Substitutions in a minibinder against a staphylococcal DUF600 protein

The surface this binder covers is a helical face of a DUF600 family protein from Staphylococcus, together with a neighbouring loop and strands. The binder is a 65-residue minibinder with five strands and a helix. All structures and binding effects described here are computed estimates that only experiments could confirm.

Target sequence: MFDKIFRKKPDASESQNKNENYIYSSNSKLTPDEAQHYWEKMAQKLIVGVINSVDYTAERIFILISFDEKDPTIDIFFQMNGQLRMWNDLDNEAHKKVISNSIVTQAPNMVKQINCIYNSVDMTRLAYSQVQYEFESKAWYLHDITEDSIEAQLEKAPAFLKWFDDVSKSIDTLSLDGKHKITWGPFKPEY

Starting binder sequence: MKARVRTSNGYVYDLEELPDGGFNVKFYKKGDPEPLMDFDQFDLDDPDSLEFLLNGREYEVEIED

Predicted starting complex, target first:
């Protein structure tokens, strides 16, 4: 099992198994709870990839996924040295290059997989999802926005910038257990 | 069955195959006793899923039986 999975990347002639994605062929028997669990595991894989991209130089990670098949995107900002930075504004060019080439480019495939799985079990699709990670506590948080919610109508770019601004205003705020106060911007209004 | 993957940039993935099928995955920064992320039921048959986790990093694999 592991030997088959961990072989070195060969030349292009050995990419045949890539076209036989078992996820697509095996998903017809999932339950809705299993489909949701699959998405949660994909979100964890995304967090791991983003952590690896910045080499432990961030304090918090903030991710917005748009599930719009016409324009699927992954947008990211970080807290680094107590300041917020969009991923494309990072000073470290190597970090930007890894994020661009290895994370952001995965949005079409990830969105396609999750939408396919949700459709296969007649679940309402996601419009957006938000992920947060705290390095100190090693805690992560997920907030899903379904297509039938009012927040699904938010315009992506202004909503993302508003979330960034809301986090900036709350950067020093802690909950009663010493963790950062979790805020989701316009995707989860506080009243 | 267990495997340990060490990436060139100092991360470690400990993989354990579960009896019922599926895998436990523990993701560490080298030298940190606490996982940065810990999750179950990772699909390792998809090469793009592994490449996504490893971010195109070079790695070494140690397999235990």
């Amino acid at each position: 099992m592991f030997d088959k999975i961990f072989r070195k990347k060969p030349d292009a002639s050995e990419s045949q198994n890539k076209n036989e994605n078992y996820i697509y062929s095996s998903n017809s028997k999932l339950t809705p709870d299993e489909a949701q669990h699959y998405w949660e595991k994909m979100a964890q894989k995304l967090i791991v990839g983003v952590i690896n991209s910045v080499d432990y130089t961030a304090e918090r990670i903030f991710i917005l996924i748009s599930f719009d098949e016409k324009d699927p995107t992954i947008d990211i900002f970080f807290q680094m040295n107590g300041q917020l930075r969009m991923w494309n504004d990072l000073d470290n060019e190597a970090h930007k290059k890894v994020i661009s080439n290895s994370i952001v480019t995965q949005a079409p495939n990830m969105v396609k997989q999750i939408n396919c799985i949700y459709n296969s079990v007649d679940m309402t699709r996601l419009a957006y999802s938000q992920v947060q990670y705290e390095f100190e506590s090693k805690a992560w948080y997920l907030h899903d926005i379904t297509e039938d919610s009012i927040e699904a109508q938010l315009e992506k770019a202004p909503a993302f910038l508003k979330w960034f601004d809301d986090v900036s205003k709350s950067i020093d705020t802690l909950s009663l257990d010493g963790k950062h106060k979790i805020t989701w911007g316009p995707f989860k209004p506080e009243y | 069955m267990k495997a340990r993957v060490r990436t060139s940039n100092g991360y470690v993935y400990d993989l354990e195959e579960l009896p019922d099928g599926g895998f436990n995955v523990k993701f560490y920064k080298k030298g940190d006793p606490e996982p940065l992320m810990d999750f179950d039921q990772f699909d390792l048959d998809d090469p793009d899923s592994l490449e996504f986790l490893l971010n195109g990093r070079e790695y070494e694999v140690e397999i235990e039986d």

On the target, the helical face presents nonpolar Ile47, Val48 and Ile51 among polar Gln44, Lys45 and Asn52. The loop carries Asp55 and Tyr56, and the strands carry Tyr133, Lys138 and Trp140. Each trial substitutes binder residues in the parent, the best design up to that point.

Trial 1. What happens when Leu36 to Ile is combined with Leu44 to Phe?

Result: The variant is predicted to bind much more weakly. In the parent, Leu36 on the fourth strand rests against the target's Tyr56 and Lys138 and forms a backbone hydrogen bond to Tyr133, while loop residue Leu44 only grazes the target's Ile5. The variant has no reliable pose. Isoleucine branches closer to the backbone and may fit less well, but the phenylalanine could also be responsible.

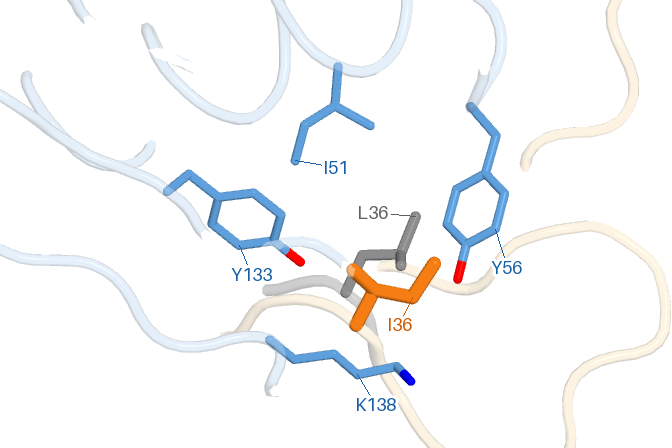
Leu36 to Ile near target Ile51, Tyr56, Tyr133 and Lys138, with the old side chain gray, the new one orange and target residues blue. These views use one predicted model apiece and draw its polar contacts as dashes; the text follows the consensus of the predictions, so the two can differ.

Trial 2. How does the fourth strand take Asp38 to Leu and Asp40 to Glu?

Result: This is a far poorer predicted binder. The aspartates only brush the target's Gln44 and Lys41, respectively, and the variant cannot be placed with confidence. Such light contacts do not explain the loss.

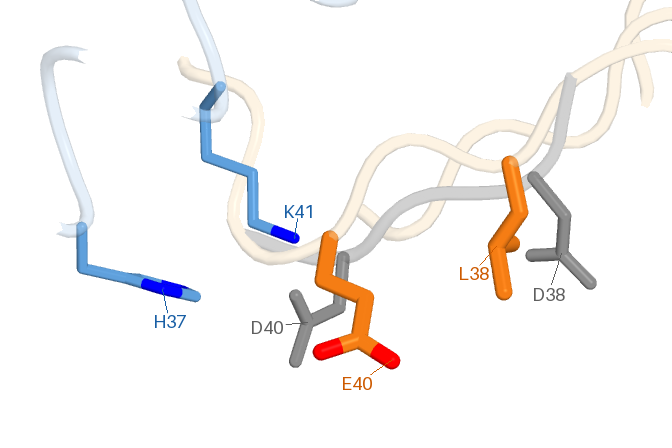
Asp38 to Leu and Asp40 to Glu, with target His37 and Lys41.

Trial 3. What follows from Gln41 to Asp, Phe42 to Pro and Asp45 to Glu?

Result: The design is predicted to bind better, and it becomes the parent. On the fourth strand, Gln41 hardly met the target, whereas Asp41 forms a salt bridge with its Lys45. In the following loop, Pro42 lies against the target's Tyr38, where Phe42 had no steady partner, and the unchanged Asp43 gains a hydrogen bond to that tyrosine. Glu45 gives up Asp45's contact with target Tyr22, and some packing on target Phe2 and Phe6 goes too. The charge pair and loop contacts plausibly outweigh these losses, though no substitution can be credited alone.

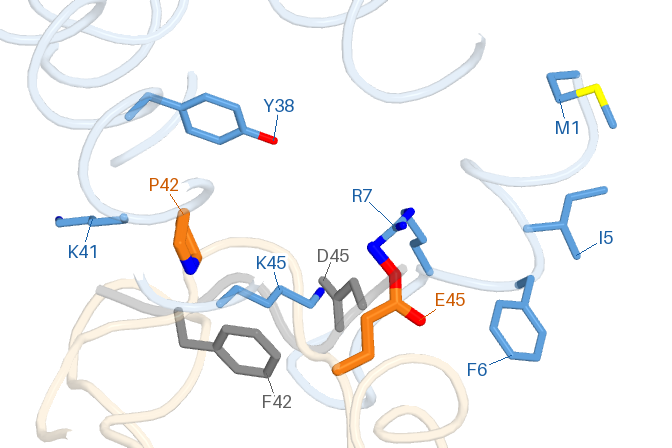
Asp45 to Glu and Phe42 to Pro, with target residues including Phe6, Tyr38, Lys41 and Lys45.

Trial 4. What is the effect of Asp32 to Gln, Pro35 to Asp and Asp40 to Gln?

Result: Predicted binding is much weaker. The binder's loop residue Asp32 had a salt bridge with the target's Lys138, which neutral glutamine cannot supply. Pro35 and Asp40 made only glancing contacts, though the proline may stiffen its loop. With no dependable pose, the cause stays uncertain.

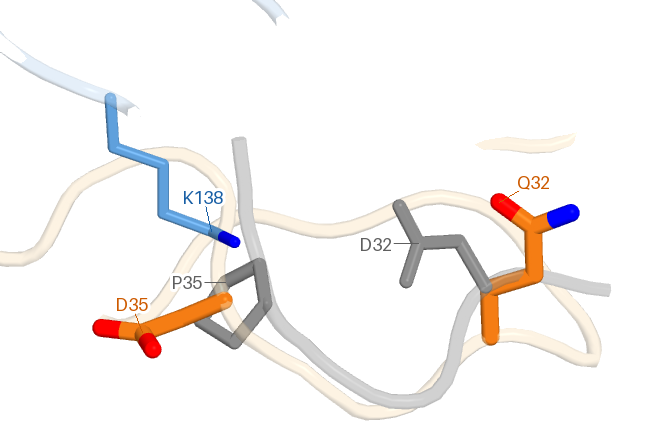
Pro35 to Asp and Asp32 to Gln, with target Lys138.

Trial 5. How do Tyr11 to Asn, Met37 to Val and Asn55 to Ser fare together?

Result: They give a much poorer predicted binder, and no trustworthy pose emerges. Tyr11, on the second strand, covered the target's Ile51, Asn52 and Asp55. Met37, on the fourth, reached its Gln44, Ile47, Val48, Tyr133 and Trp140. The binder's helical Asn55 hydrogen-bonded to the backbone of target Gly49. Every replacement is smaller, so lost packing is a likely explanation.

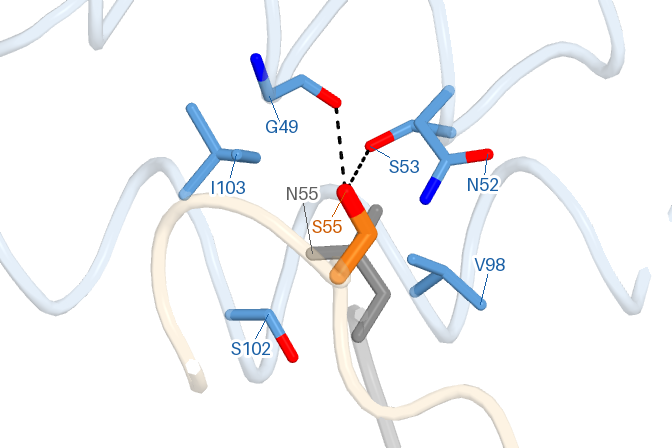
Asn55 to Ser, with target Gly49, Asn52, Ser53, Val98, Ser102 and Ile103.

Trial 6. What comes of Asn9 to Asp, Leu54 to Thr and Arg57 to Glu?

Result: The variant is predicted to bind worse. Asn9 in a loop and Arg57 in the helix both engaged the target's Asn52 and Asp55, the arginine pairing with that aspartate's charge, while Leu54 skimmed Asn52. The pose shifts, and none of the new residues holds a steady contact. Acidic side chains may be repelled by the target's Asp55.

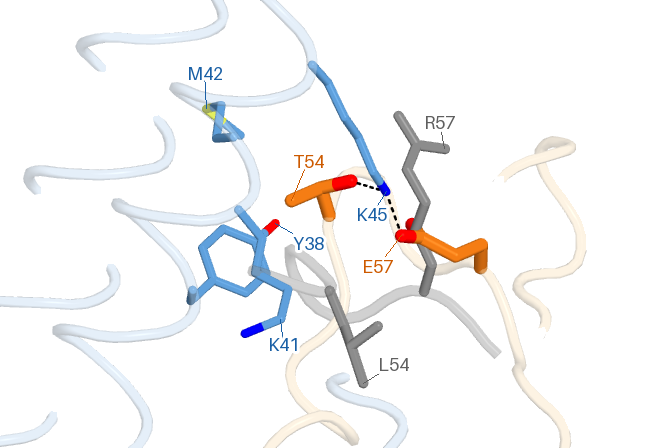
Arg57 to Glu and Leu54 to Thr, with target Tyr38, Lys41, Met42 and Lys45.

Trial 7. What does Tyr11 to Phe do on its own?

Result: This design is predicted to bind more tightly and takes over as the parent. Tyr11 hydrogen-bonded to the target backbone at Ile51 and Tyr56. Phe11 loses those bonds, keeps the packing against Ile51, Asn52 and Asp55, and adds packing against Tyr56. The gain belongs to this substitution, and it suggests that the site values the ring more than the hydroxyl, which is costly to strip of water.

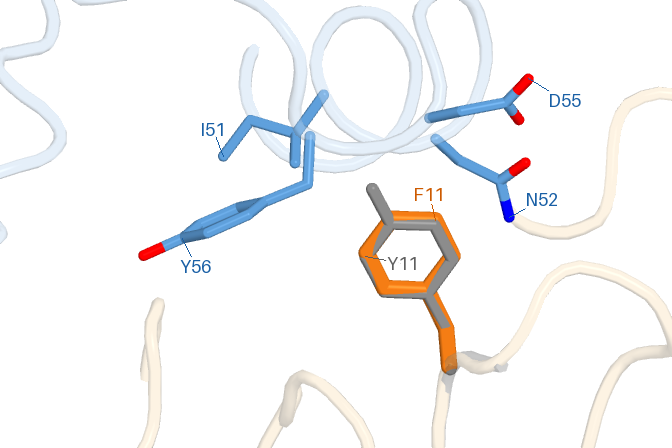
Tyr11 to Phe, with target Ile51, Asn52, Asp55 and Tyr56.

Trial 8. How does the binder respond to Asn9 to Gln and Asp32 to Trp?

Result: It is predicted to bind far worse. The longer Gln9 keeps a hydrogen bond to the target's Asn52 but loses those to that residue's backbone and to Asp55. Trp32 trades the salt bridge with target Lys138 for packing on Tyr56, which the binder's Leu36 no longer touches. The new packing apparently fails to repay the lost polar contacts.

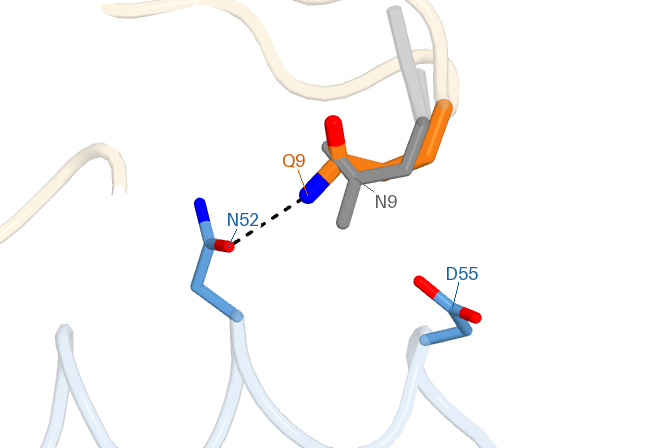
Asn9 to Gln, with target Asn52 and Asp55.

Trial 9. What happens with Tyr13 to Asn, Asp32 to Ser and Phe39 to Ser?

Result: The variant is a far poorer predicted binder, with no reliable pose. Tyr13, on the second strand, lay over the target's Val48 and hydrogen-bonded to Asn52. Phe39, on the fourth, covered its Gln44, Lys45 and Val48. Small polar replacements probably leave that valine uncovered, and Ser32 lacks the charge to pair with target Lys138.

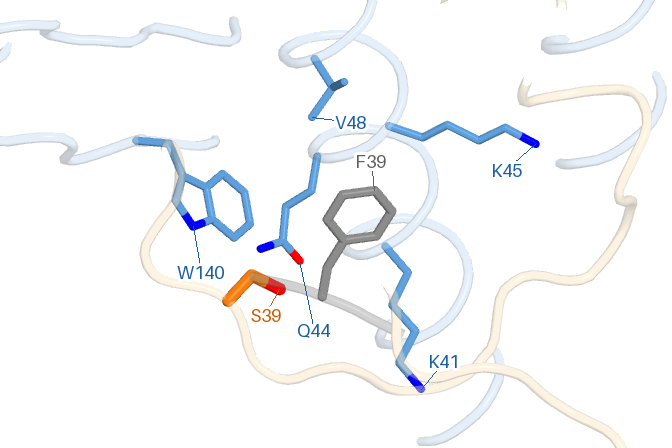
Phe39 to Ser, with target Lys41, Gln44, Lys45, Val48 and Trp140.

Trial 10. What is the outcome of Asp38 to Glu with Glu58 to Gly?

Result: The design is predicted to bind much more tightly and is the new parent. Where Asp38 brushed the target's Gln44, Glu38 hydrogen-bonds to it through its own backbone. Loop residue Glu58 grazed target Lys8, and Gly58 has no steady partner.

The pose also shifts. The binder's Phe27 now meets target Asn52, Tyr59 hydrogen-bonds to that residue's backbone, and Arg57 settles against target Val98 and Ser102. Meanwhile the binder's Leu53 and Asn55 lose contacts. The gain may come from this reseating, perhaps eased by glycine's flexibility, but the two substitutions cannot be separated.

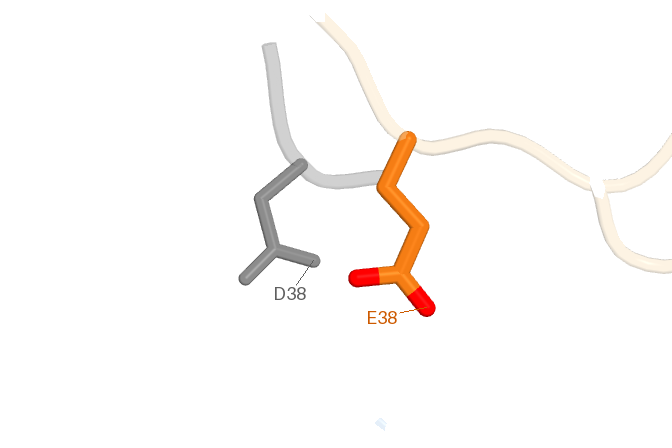
Asp38 to Glu, with no target residue near enough to be drawn.

Trial 11. How do Asp32 to Trp, Asp41 to Trp and Tyr59 to Gln compare with the parent?

Result: The variant is predicted to bind more weakly. Trp32 packs against the target's Tyr56 and Trp41 against its Lys45, but the salt bridges to Lys138 and Lys45 are gone. Gln59 bonds to target Asn52 without the backbone bond that Tyr59 made. The shifted pose brings new contacts, including a salt bridge from Glu45 to target Lys18, yet these seem not to compensate.

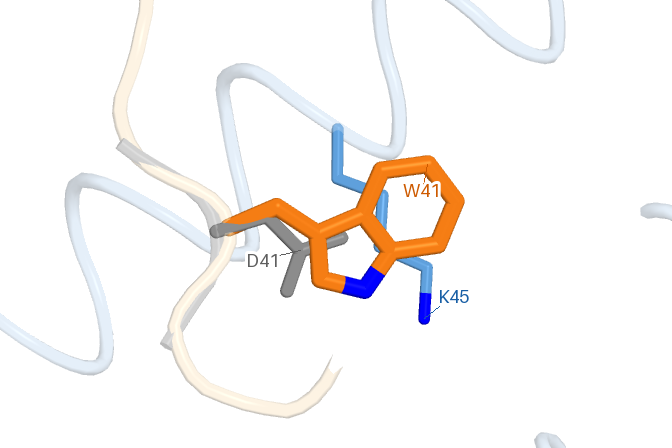
Asp41 to Trp, with target Lys45.

Trial 12. What follows from Phe11 to Tyr, Tyr13 to Phe and Pro35 to Arg?

Result: The design is predicted to bind much worse, and its placement is uncertain. Tyr11 was compatible with a defined pose earlier, so the reversion may not be the whole cause. Phe13 lacks the hydroxyl for Tyr13's bond to the target's Asn52, and Arg35 puts a positive charge where proline skimmed its Lys138.

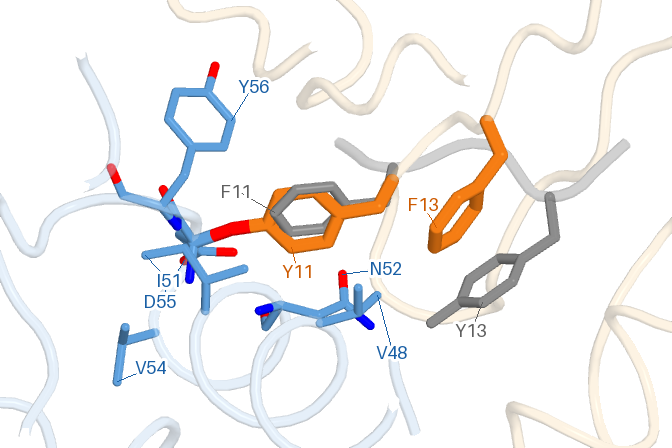
Phe11 to Tyr and Tyr13 to Phe, with target residues including Val48, Ile51, Asn52 and Tyr56.

Trial 13. What do Tyr13 to Met and Leu36 to Tyr do together?

Result: A much poorer predicted binder emerges, without a dependable pose. Methionine offers neither Tyr13's ring against the target's Val48 nor its hydroxyl for Asn52. Tyrosine may be too bulky for Leu36's place by target Tyr56 and Lys138. Together with the isoleucine trial, this hints that leucine's shape matters there.

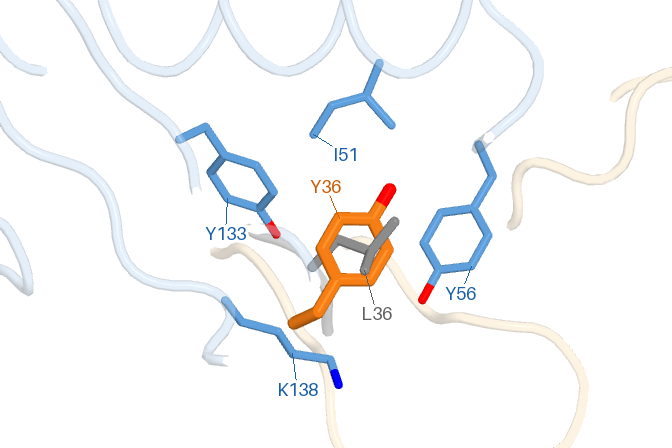
Leu36 to Tyr, with target Ile51, Tyr56, Tyr133 and Lys138.

Trial 14. What is the effect of Phe11 to His, Phe39 to Tyr and Arg57 to Leu?

Result: The variant is predicted to bind far more weakly and cannot be confidently positioned. Both phenylalanines, which lay against the target's Ile51 and Val48 respectively, give way to more polar rings that may suit these surfaces less. Leucine also lacks the reach of Arg57, which touched target Val98 and Ser102.

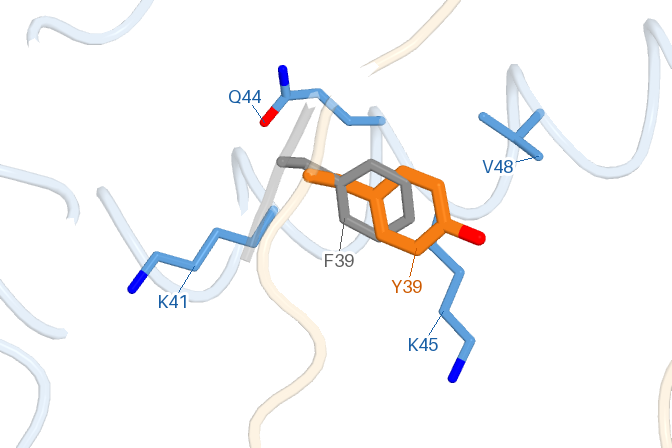
Phe39 to Tyr, with target Lys41, Gln44, Lys45 and Val48.

Trial 15. How do Asp20 to Glu, Asp41 to Glu and Asp46 to Ser fare?

Result: Predicted binding is far worse. Glu41 keeps the salt bridge to the target's Lys45 and touches its Phe6. In the loops, Glu20 loses a faint contact with target Tyr22, and position 46 has no steady partner before or after. The pose shifts, however, taking Pro42 and Asp43 off target Tyr38 and Asp40 off Lys41. Keeping the charge pair is evidently not enough, and the lost neighbouring contacts may be why.

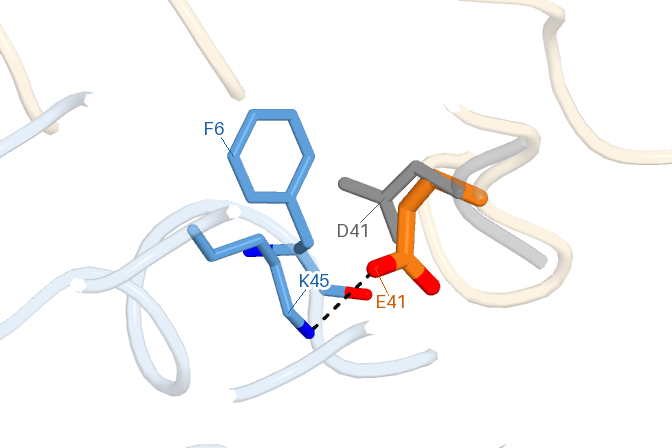
Asp41 to Glu, with target Phe6 and Lys45.

Trial 16. What does Glu34 to Asp change?

Result: The variant is predicted to bind about as well as the parent, which is retained. Although the pose shifts, either loop residue lies against the target's Lys138, suggesting that both lengths of acidic side chain fit.

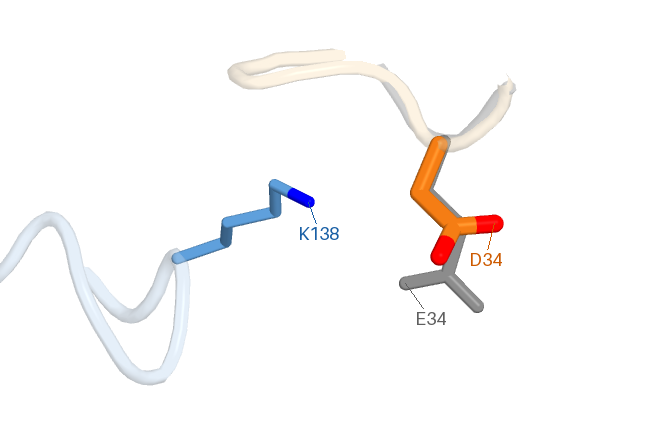
Glu34 to Asp, with target Lys138.

The best design overall comes from trial 10. It carries Tyr11 to Phe, Asp38 to Glu, Gln41 to Asp, Phe42 to Pro, Asp45 to Glu and Glu58 to Gly. It is predicted to bind far better than the starting design, and its interface is modelled with confidence.

Final binder sequence: MKARVRTSNGFVYDLEELPDGGFNVKFYKKGDPEPLMEFDDPDLEDPDSLEFLLNGRGYEVEIED

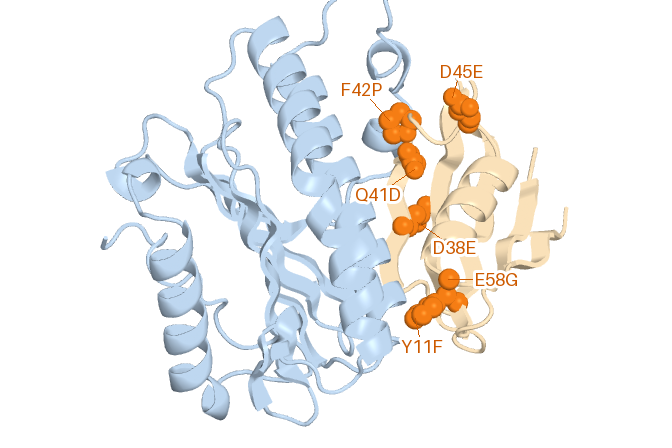
The final complex, with the target pale blue, the binder pale orange and side chains that differ from the start as orange spheres.

The predictions favor aromatic and nonpolar cover for the target's helical face and its neighbours. Binder Phe11, Phe27 and Phe39 cover the surface around target Val48 and Ile51, Met37 reaches Ile47, Tyr133 and Trp140, and Leu36 meets Tyr56. Target Asn52 takes hydrogen bonds from binder Asn9, Tyr13 and Tyr59. At the edges, the predictions favor aspartates at binder positions 32 and 41 facing target Lys138 and Lys45, with Pro42 and Asp43 against target Tyr38. They also favor Glu38 and Gly58 as a pair, and accept either acid at position 34.

They disfavor smaller or more polar replacements for the central side chains, acids near the target's Asp55, and trading the lysine salt bridges for bulky rings. Most of these cautions rest on combined substitutions, while the preference for phenylalanine over tyrosine at binder position 11 was seen in isolation.